The binder covered a patch on an AMP-binding protein from Alcanivoracaceae where an arginine-bearing helix ended beside a second helix, neighbouring strands and a proline-rich loop.

Target sequence: MILHSRRWIDHYVGEGRWGQRTLLDQFAHNRDAHPDREAVVDPPDRPDLVGTPARSLSYEAFGRAVDATAAELIRRGLAKDDIVVAQLPNIWELAMLYLAVARAGGVLTALPLQWRATDVGYVAELTGARLYIAADHAKGFDYIAMGRTLGFEQCLSLAELTAIAEGPVGPLPPVTVDANDIFTLCWTSGTESSLRACS

The binder was an antibody Fv, with each chain numbered sequentially here.

Starting sequences: VH: EVQLEQSGAELMKPGASVKISCKATGYTYKNLLIEWIKQRPGHSLEWIGEILIEDGYPYYNEKVKGKVTFTADASSNTAYMQLSSLTSEDSAVYYCARSTFAGTYWGQGTTLTVSS VL: DIELTQSPATLSVTPGDSVSLSCRASQSVLSSLHWYQQKSHESPRLLIKYATQRMSGIPSRFSGSGSGTDFTLSINSVETEDFGVYFCQQVLRLPYTFGGGTKLDIK

The predicted pose of the binder on its target:
Amino acid sequence: MILHSRRWIDHYVGEGRWGQRTLLDQFAHNRDAHPDREAVVDPPDRPDLVGTPARSLSYEAFGRAVDATAAELIRRGLAKDDIVVAQLPNIWELAMLYLAVARAGGVLTALPLQWRATDVGYVAELTGARLYIAADHAKGFDYIAMGRTLGFEQCLSLAELTAIAEGPVGPLPPVTVDANDIFTLCWTSGTESSLRACS
Amino acid sequence: EVQLEQSGAELMKPGASVKISCKATGYTYKNLLIEWIKQRPGHSLEWIGEILIEDGYPYYNEKVKGKVTFTADASSNTAYMQLSSLTSEDSAVYYCARSTFAGTYWGQGTTLTVSS
Amino acid sequence: DIELTQSPATLSVTPGDSVSLSCRASQSVLSSLHWYQQKSHESPRLLIKYATQRMSGIPSRFSGSGSGTDFTLSINSVETEDFGVYFCQQVLRLPYTFGGGTKLDIK
């Protein structure tokens, strides 16, 4: 089931033909048409990864989680084009963040779980990102403890993110996409530490 | 840095309505969200709700539903709170506030006195 | 609504004493708890955000600890300028809620 969440991300984000507005519009269309169908499915090994049960969310439930999270990000002061750094497994919350950060007008950059203080610190310095969202623990490592050493203004744990996503939806503006066609940043593979926009 | 300036004190009679303003200056970010908080004399703080100034989208504490109406003027970066059908229970200091990643900024407060 | 219970309601101390103020939530708020100081005729001032993060300009004698349901504001070596009322606020779930306050009196 990791494949389902990864295939969701790969289809909407990784193919590069879908801009921020197109991603949000396509999700809204599917939510309207198929509110009860599965939108995202967790990997079956989620308990081993982060200690919580694997879930599946319908388009309606997933869309509500997106809206609640986007509204909370705005409440916390996320500005247009602010970069949010995420370090999470391929679980439903990561898929939700791609939509929620875009819905709030920000840019998500998701980092490999094996990266540690040197790499994550480099990303923080390069991007000027103020918010770091990460698993409390994944495979025995405390990402939030690490993130707090790296100069982010706020670190948000997975437990906090999930609680936000399941909470009330606050004030949320209409979707607006001016000339913003960047909503995620990708890193080159291998030994390089370089940043490029995913188109 | 964000500065919040509230309108002056109000003395009102029961049954009237009043509108309190909160003007934001020094703000360069979009999606300016203003919170409203009530404090009666000798009591704790009570969160009333919030509004996005740019689009006028409010969220209310259920306890104040029907008493309070939020509006906004995006061109002046000003939020408004209207209280209707005033009673002595509405006598309080009303604060506006703005939360950011860096902290929370508060207005100076507006004292409302409701007396017959 | 998440209820916050602060104790004690009033605390009388001599300058130089160290004190701890308690805030207990009716359900877990994780680390989403703020501490404010309010002096007479003033707006509340944010001291500690997200349980432990001291705000810029706040003296190092103030510190916050705890998570989940039990939180503590500590003041090491109280100064006369510290008198006032201290409030906790949870910011995890709407509607946000405040504790009843702890009044710090200087003996």
């Amino acid at each position: 089931m990791i494949l389902h969440s990864r295939r969701w991300i790969d289809h909407y984000v990784g193919e590069g033909r879908w801009g921020q507005r197109t991603l949000l519009d396509q999700f809204a269309h599917n939510r309207d048409a198929h509110p009860d169908r599965e939108a995202v499915v967790d990997p079956p090994d989620r308990p081993d990864l982060v200690g919580t049960p694997a879930r599946s969310l319908s388009y309606e439930a997933f869309g509500r989680a997106v809206d609640a999270t986007a509204a909370e990000l705005i409440r916390r002061g996320l500005a247009k084009d602010d970069i949010v750094v995420a370090q999470l497994p391929n679980i439903w919350e990561l898929a939700m963040l791609y939509l929620a950060v875009a819905r709030a007008g920000g840019v998500l950059t998701a980092l490999p779980l094996q990266w540690r203080a040197t790499d994550v610190g480099y990303v923080a310095e390069l991007t000027g990102a103020r918010l770091y969202i990460a698993a409390d623990h994944a495979k025995g490592f405390d990402y939030i403890a690490m993130g707090r050493t790296l100069g982010f203004e706020q670190c948000l744990s997975l437990a906090e993110l999930t609680a936000i996503a399941e909470g009330p939806v606050g004030p949320l503006p209409p979707v607006t996409v001016d000339a913003n066609d960047i909503f995620t940043l990708c890193w080159t593979s291998g030994t390089e530490s370089s940043l490029r926009a995913c188109s | 840095e964000v500065q919040l300036e509230q309108s002056g004190a109000e003395l009102m009679k029961p049954g009237a309505s009043v509108k309190i303003s909160c003007k934001a200056t020094g703000y360069t970010y979009k999606n300016l969200l203003i919170e409203w908080i009530k404090q009666r004399p000798g009591h704790s703080l009570e969160w009333i709700g919030e509004i996005l100034i740019e689009d006028g989208y409010p969220y209310y504490n259920e306890k104040v539903k029907g008493k309070v109406t939020f509006t906004a003027d995006a061109s002046s970066n000003t939020a408004y709170m209207q209280l209707s059908s005033l009673t002595s229970e509405d006598s309080a200091v009303y604060y506006c506030a703005r939360s950011t990643f860096a902290g929370t900024y508060w207005g100076q407060g507006t004292t409302l006195t409701v007396s017959s | 609504d998440i209820e916050l219970t602060q104790s004690p309601a009033t605390l009388s101390v001599t300058p130089g004493d160290s004190v701890s103020l308690s805030c207990r939530a009716s359900q877990s708020v994780l680390s989403s708890l703020h501490w404010y100081q309010q002096k007479s005729h003033e707006s509340p001032r944010l001291l500690i955000k997200y349980a432990t993060q001291r705000m810029s300009g706040i003296p190092s004698r103030f510190s916050g600890s705890g998570s989940g349901t039990d939180f503590t504001l500590s003041i090491n070596s109280v100064e006369t300028e510290d008198f006032g009322v201290y409030f906790c606020q949870q910011v995890l779930r709407l509607p946000y809620t405040f504790g009843g306050g702890t009044k710090l009196d200087i003996k």

Every binding outcome was computed from the interface of a predicted structure, and nothing was measured.

Light K49->I changed a framework lysine that only grazed target E153. Predicted binding was essentially unchanged, and the starting design remained the parent sequence. The isoleucine found no lasting contact, which suggested that the lysine had contributed little.

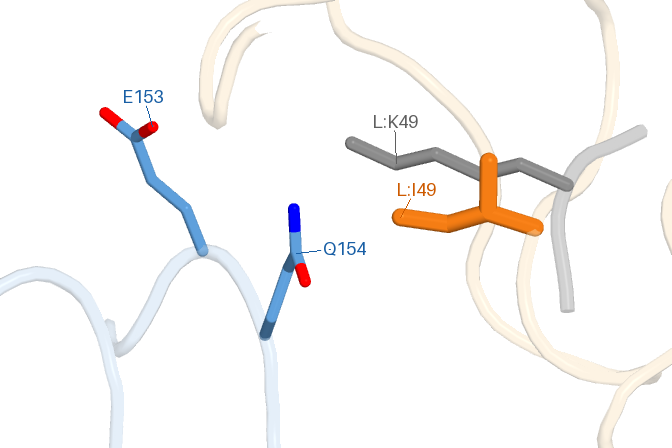
Light K49->I near target E153 and Q154, with the old side chain gray, the new one orange and target residues blue. Only one of the repeated predictions is pictured each time, with dashes for its possible hydrogen bonds; only those that persist from model to model count as bonds in the text.

Light L94->F enlarged a CDR-L3 leucine that lay against target R75 and P168. The variant was a far poorer predicted binder and was dropped. It could not be placed reliably on the target, perhaps because the ring was too bulky for the space between arginine and proline.

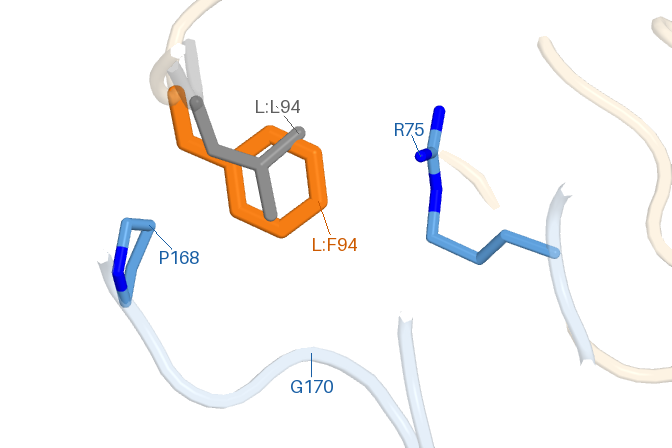
Light L94->F with target R75, P168 and G170.

Heavy F101->P altered a CDR-H3 residue that made a main-chain hydrogen bond with the backbone of target R76 and contacted target R76, G77, L78, R130, L131, E153 and Q154. The substitution was predicted to diminish binding greatly, and no convincing complex emerged. Proline lacks an amide hydrogen and restricts the backbone, so it probably disrupted the hydrogen bond as well as the packing.

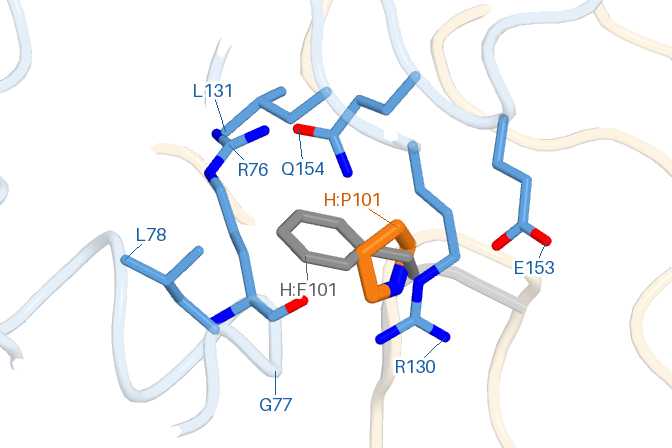
Heavy F101->P among target R76, G77, L78, R130, L131, E153 and Q154.

Heavy Y59->M/light R93->A replaced a tyrosine resting on target P168 and P171 and an arginine hydrogen-bonded to the backbone of target A163. The pair made a much poorer predicted binder, with an uncertain orientation. Losing either the ring against the prolines or the hydrogen bond could have been responsible.

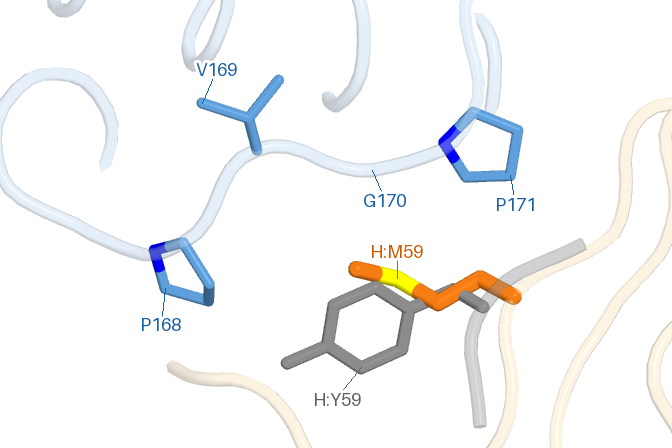
Heavy Y59->M beside target P168, V169, G170 and P171.

Light Y50->I removed a CDR-L2 tyrosine that leaned on target R76 and Q154 and hydrogen-bonded to the latter. This was predicted to diminish binding sharply. The new contacts could not be established, but a short, nonpolar isoleucine presumably supplied neither the reach nor the polar tip of tyrosine.

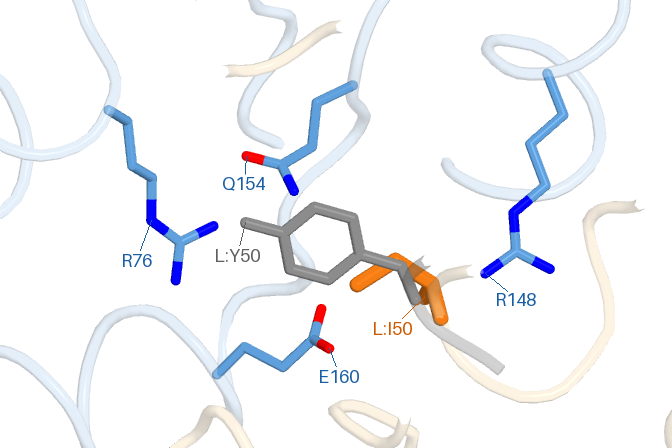
Light Y50->I with target R76, R148, Q154 and E160.

Heavy T100->A trimmed a CDR-H3 threonine that merely brushed target R76 and G77. The result was a far poorer predicted binder with no well-defined placement. Such slight contacts did not explain the loss, although the threonine may have helped shape the loop.

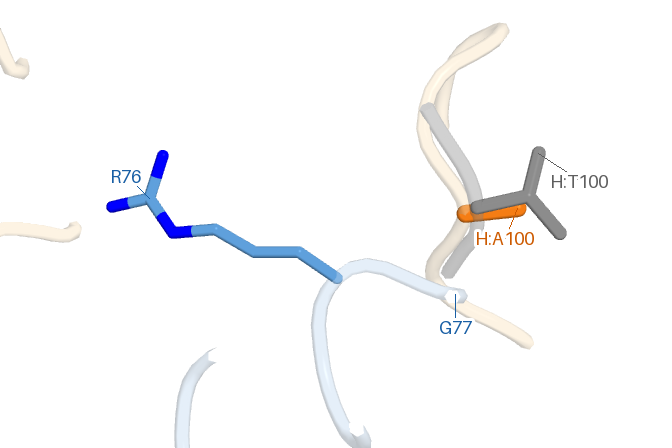
Heavy T100->A next to target R76 and G77.

Light Y96->F took the hydroxyl from a tyrosine that both hydrogen-bonded to target R75 and lay against it. Predicted binding stayed about level, and the parent sequence kept its tyrosine. The phenylalanine still rested on target R75, though heavy E50 lost its packing against that arginine. The hydroxyl appeared dispensable.

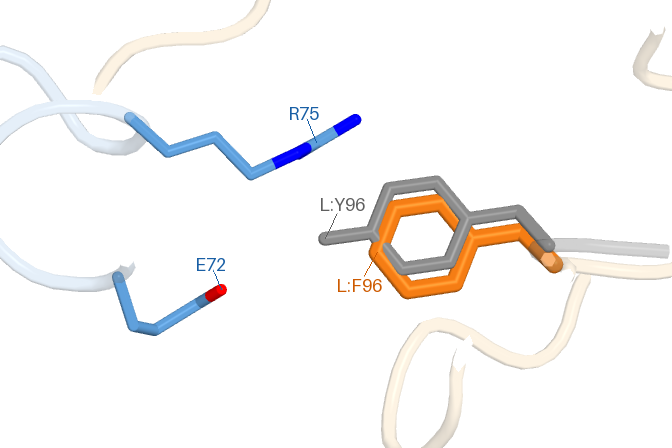
Light Y96->F with target E72 and R75.

Light L30->N put an amide in place of a CDR-L1 leucine that sat on target A159 and E160. A large drop in binding was predicted, and the geometry of the complex became uncertain. Since the two side chains are similar in size, the likelier cause was lost nonpolar contact with this helix.

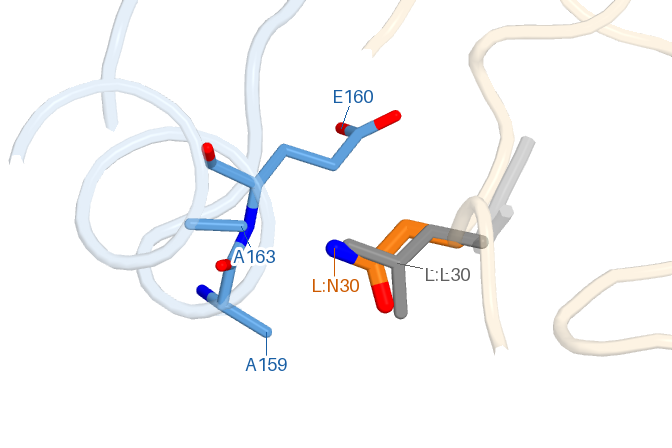
Light L30->N beside target A159, E160 and A163.

Heavy T100->W placed a large ring where threonine had skimmed target R76 and G77. The variant was a much poorer predicted binder, without a dependable arrangement on the target. With both alanine and tryptophan disfavored, the loop may have relied on threonine's compact, branched shape or its hydroxyl.

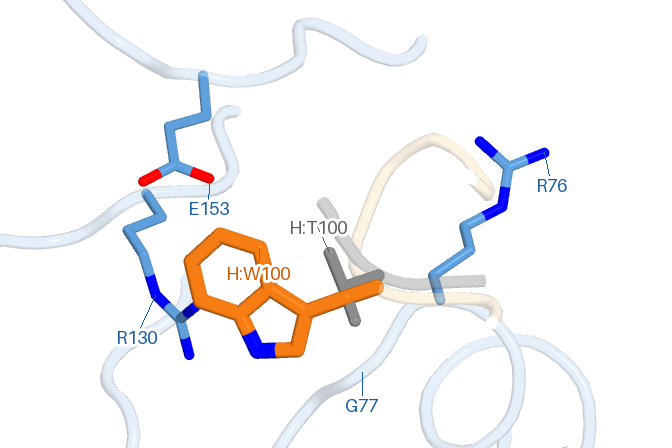
Heavy T100->W with target R76, G77, R130 and E153.

Heavy L52->V/heavy S99->T shortened a leucine lying along target P171, L172 and P173, and added a methyl group to a serine at the fringe of target R75, R76 and G77. Together they were predicted to diminish binding severely. No trustworthy contacts emerged. Valine may have fallen short of the proline-rich loop, or threonine may have crowded the helix end, but the effects could not be separated.

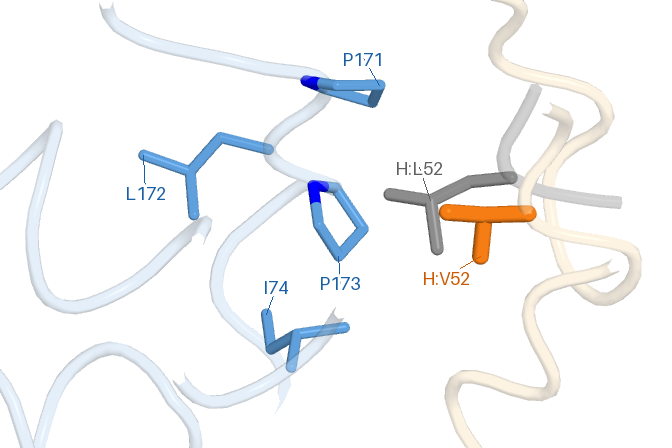
Heavy L52->V near target I74, P171, L172 and P173.

Light L30->R/light Y50->E substituted charged residues for the leucine on target A159 and E160 and the tyrosine on target R76 and Q154. This was a far poorer predicted binder, and its position was unresolved. Each new charge had a potential partner nearby, yet that apparently did not compensate for the original packing. The parent sequence was still the starting design.

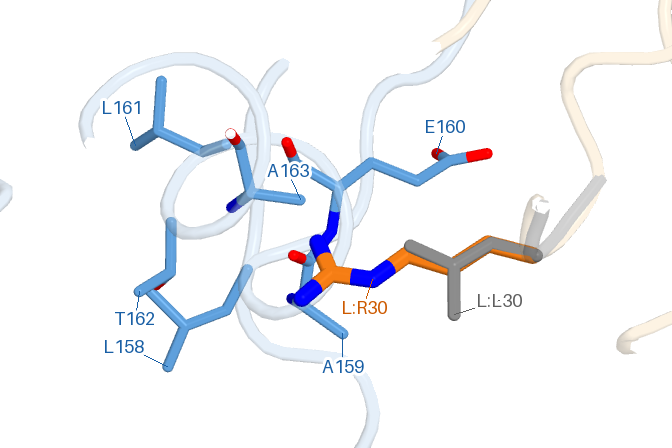
Light L30->R, laid onto the parent's pose, with target L158 through A163.

Heavy D55->N neutralized a CDR-H2 aspartate that touched target P173 and P174. The variant was a far better predicted binder and became the parent sequence. The asparagine hydrogen-bonded to the backbone of target L172, while both it and heavy Y57 came away from those two prolines. Unlike a charged aspartate, an amide can donate a hydrogen bond to an exposed carbonyl, which probably explained the gain.

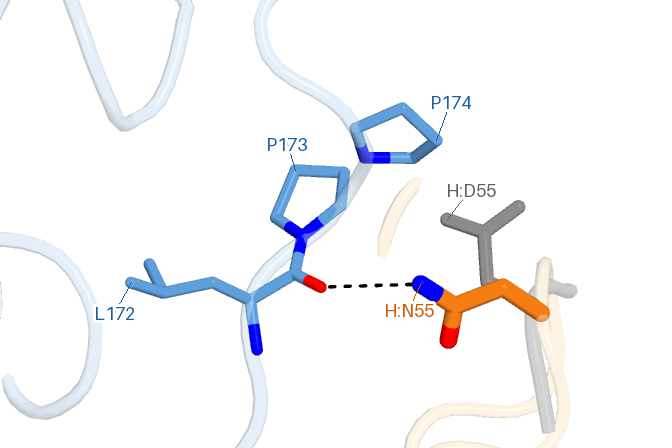
Heavy D55->N alongside target L172, P173 and P174.

Light S32->R replaced a serine that, in the new parent sequence, hydrogen-bonded to target E160. It was predicted to diminish binding greatly and was not kept. The arginine formed a salt bridge with target E72 and touched target I164, but brought its charge close to target R76. Meanwhile heavy L52 lost contact with target P171 and L172, and heavy N55 lost its hydrogen bond. Repulsion and bulk may have shifted the whole Fv.

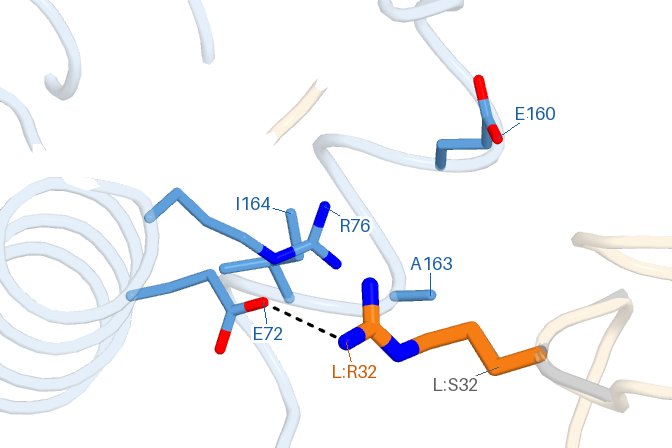
Light S32->R, with the parent laid onto the new pose, among target E72, R76, E160, A163 and I164.

Light K49->Y exchanged the framework lysine, by now hydrogen-bonded to the backbone of target E153. The variant was a comparable predicted binder, so lysine stayed. Tyrosine bonded to the same backbone, and light R93 regained its bond to the backbone of target A163. As with isoleucine, the position seemed tolerant.

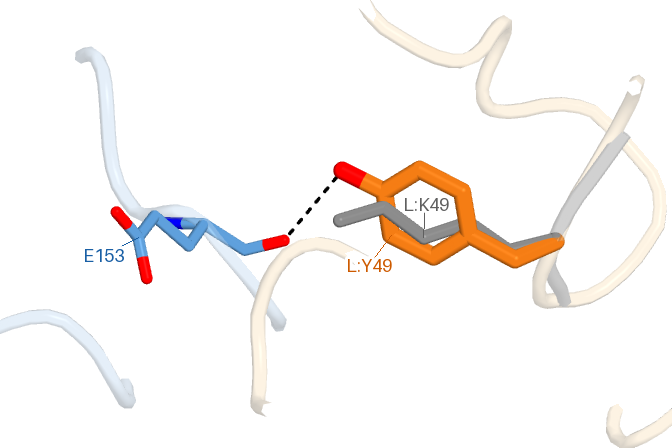
Light K49->Y beside target E153.

Heavy Y57->D/heavy F101->L replaced two aromatics. The tyrosine lay on target P171 and L172, while the phenylalanine bonded backbone to backbone with target R76 and contacted it along with G77, L78, R130, L131 and Q154. The pair was predicted to boost binding, and both substitutions joined heavy N55 in the parent sequence. The aspartate stayed on target P171 and hydrogen-bonded to the backbone of target L172. The leucine gave up target G77 and L78 but kept the other contacts, adding a hydrogen bond from its own backbone to target Q154. Either new bond could have helped, as neither substitution was tried alone.

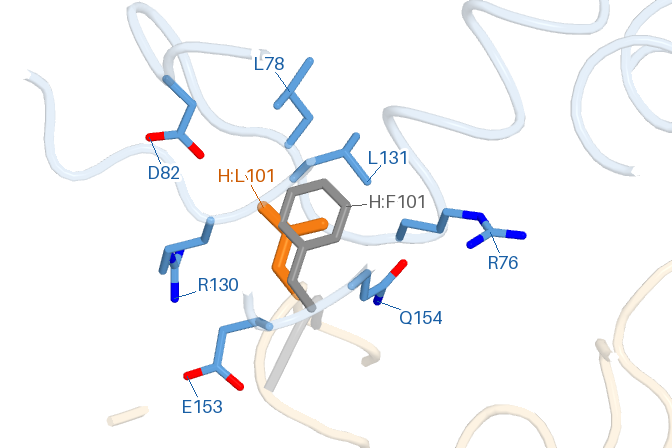
Heavy F101->L among target R76, L78, D82, R130, L131, E153 and Q154.

Light S32->Q lengthened a serine that by then scarcely reached target E160. The variant was a better predicted binder and was carried forward. Glutamine lay against target E160 and hydrogen-bonded to both it and target R76. Elsewhere, the light V91 backbone bonded to target R76, heavy A102 met target E153 and light R93 met target G167, while heavy L101 stopped packing against target Q154. A neutral amide can both donate and accept hydrogen bonds, so it probably suited these opposite charges better than arginine had.

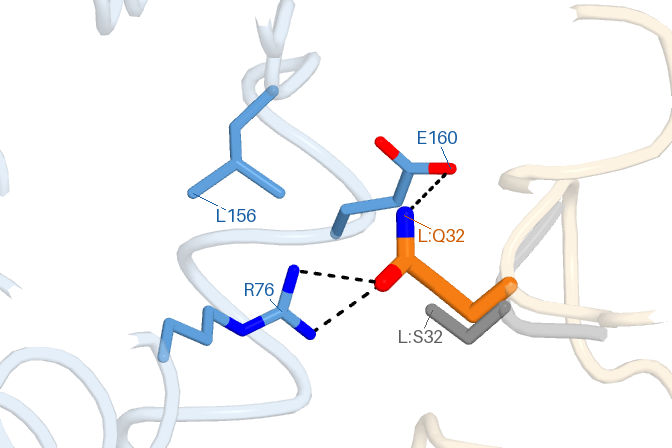
Light S32->Q with target R76, L156 and E160.

The best design overall carried heavy D55->N/heavy Y57->D/heavy F101->L/light S32->Q. It was a far better predicted binder than the starting design, with a confidently modelled interface.

Final sequences: VH: EVQLEQSGAELMKPGASVKISCKATGYTYKNLLIEWIKQRPGHSLEWIGEILIENGDPYYNEKVKGKVTFTADASSNTAYMQLSSLTSEDSAVYYCARSTLAGTYWGQGTTLTVSS VL: DIELTQSPATLSVTPGDSVSLSCRASQSVLSQLHWYQQKSHESPRLLIKYATQRMSGIPSRFSGSGSGTDFTLSINSVETEDFGVYFCQQVLRLPYTFGGGTKLDIK

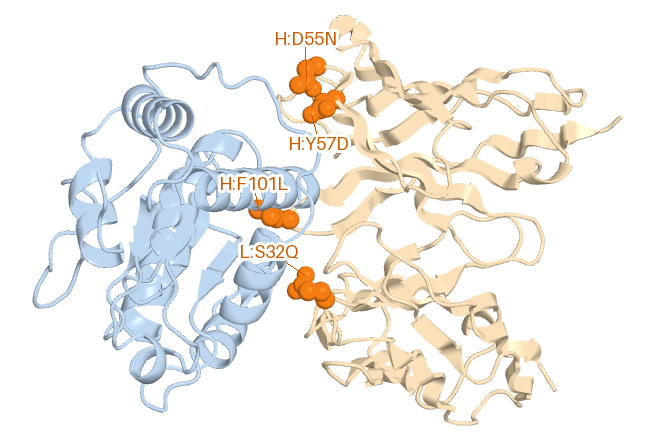
The final complex, with the target pale blue, the binder pale orange and the substituted side chains as orange spheres.

The predictions favored close packing supplemented by well-placed neutral amides. Along the target's proline-rich loop, that meant asparagine at heavy 55 to bond with the target L172 backbone, supported by the leucine and aromatic ring of heavy L52 and Y59. Between target R76 and E160, it meant glutamine at light 32. Nearby, nonpolar leucine was favored at light 30 and hydrogen-bonding tyrosine at light 50.

At the helix end, target R75 was held by a salt bridge from heavy E50, which was never varied, and by packing from heavy L33, light L94 and a ring at light 96, either tyrosine or phenylalanine. CDR-H3 did best with threonine at heavy 100 and a hydrophobic residue at heavy 101 able to pair with the target R76 backbone. Leucine there was favored in combination with heavy D57.

Light 49 tolerated quite different side chains. The predictions argued against proline at heavy 101, a much smaller or larger residue at heavy 100, a bulky ring at light 94, a polar residue at light 30, loss of the tyrosine at light 50, and a long, positively charged side chain at light 32 beside target R76.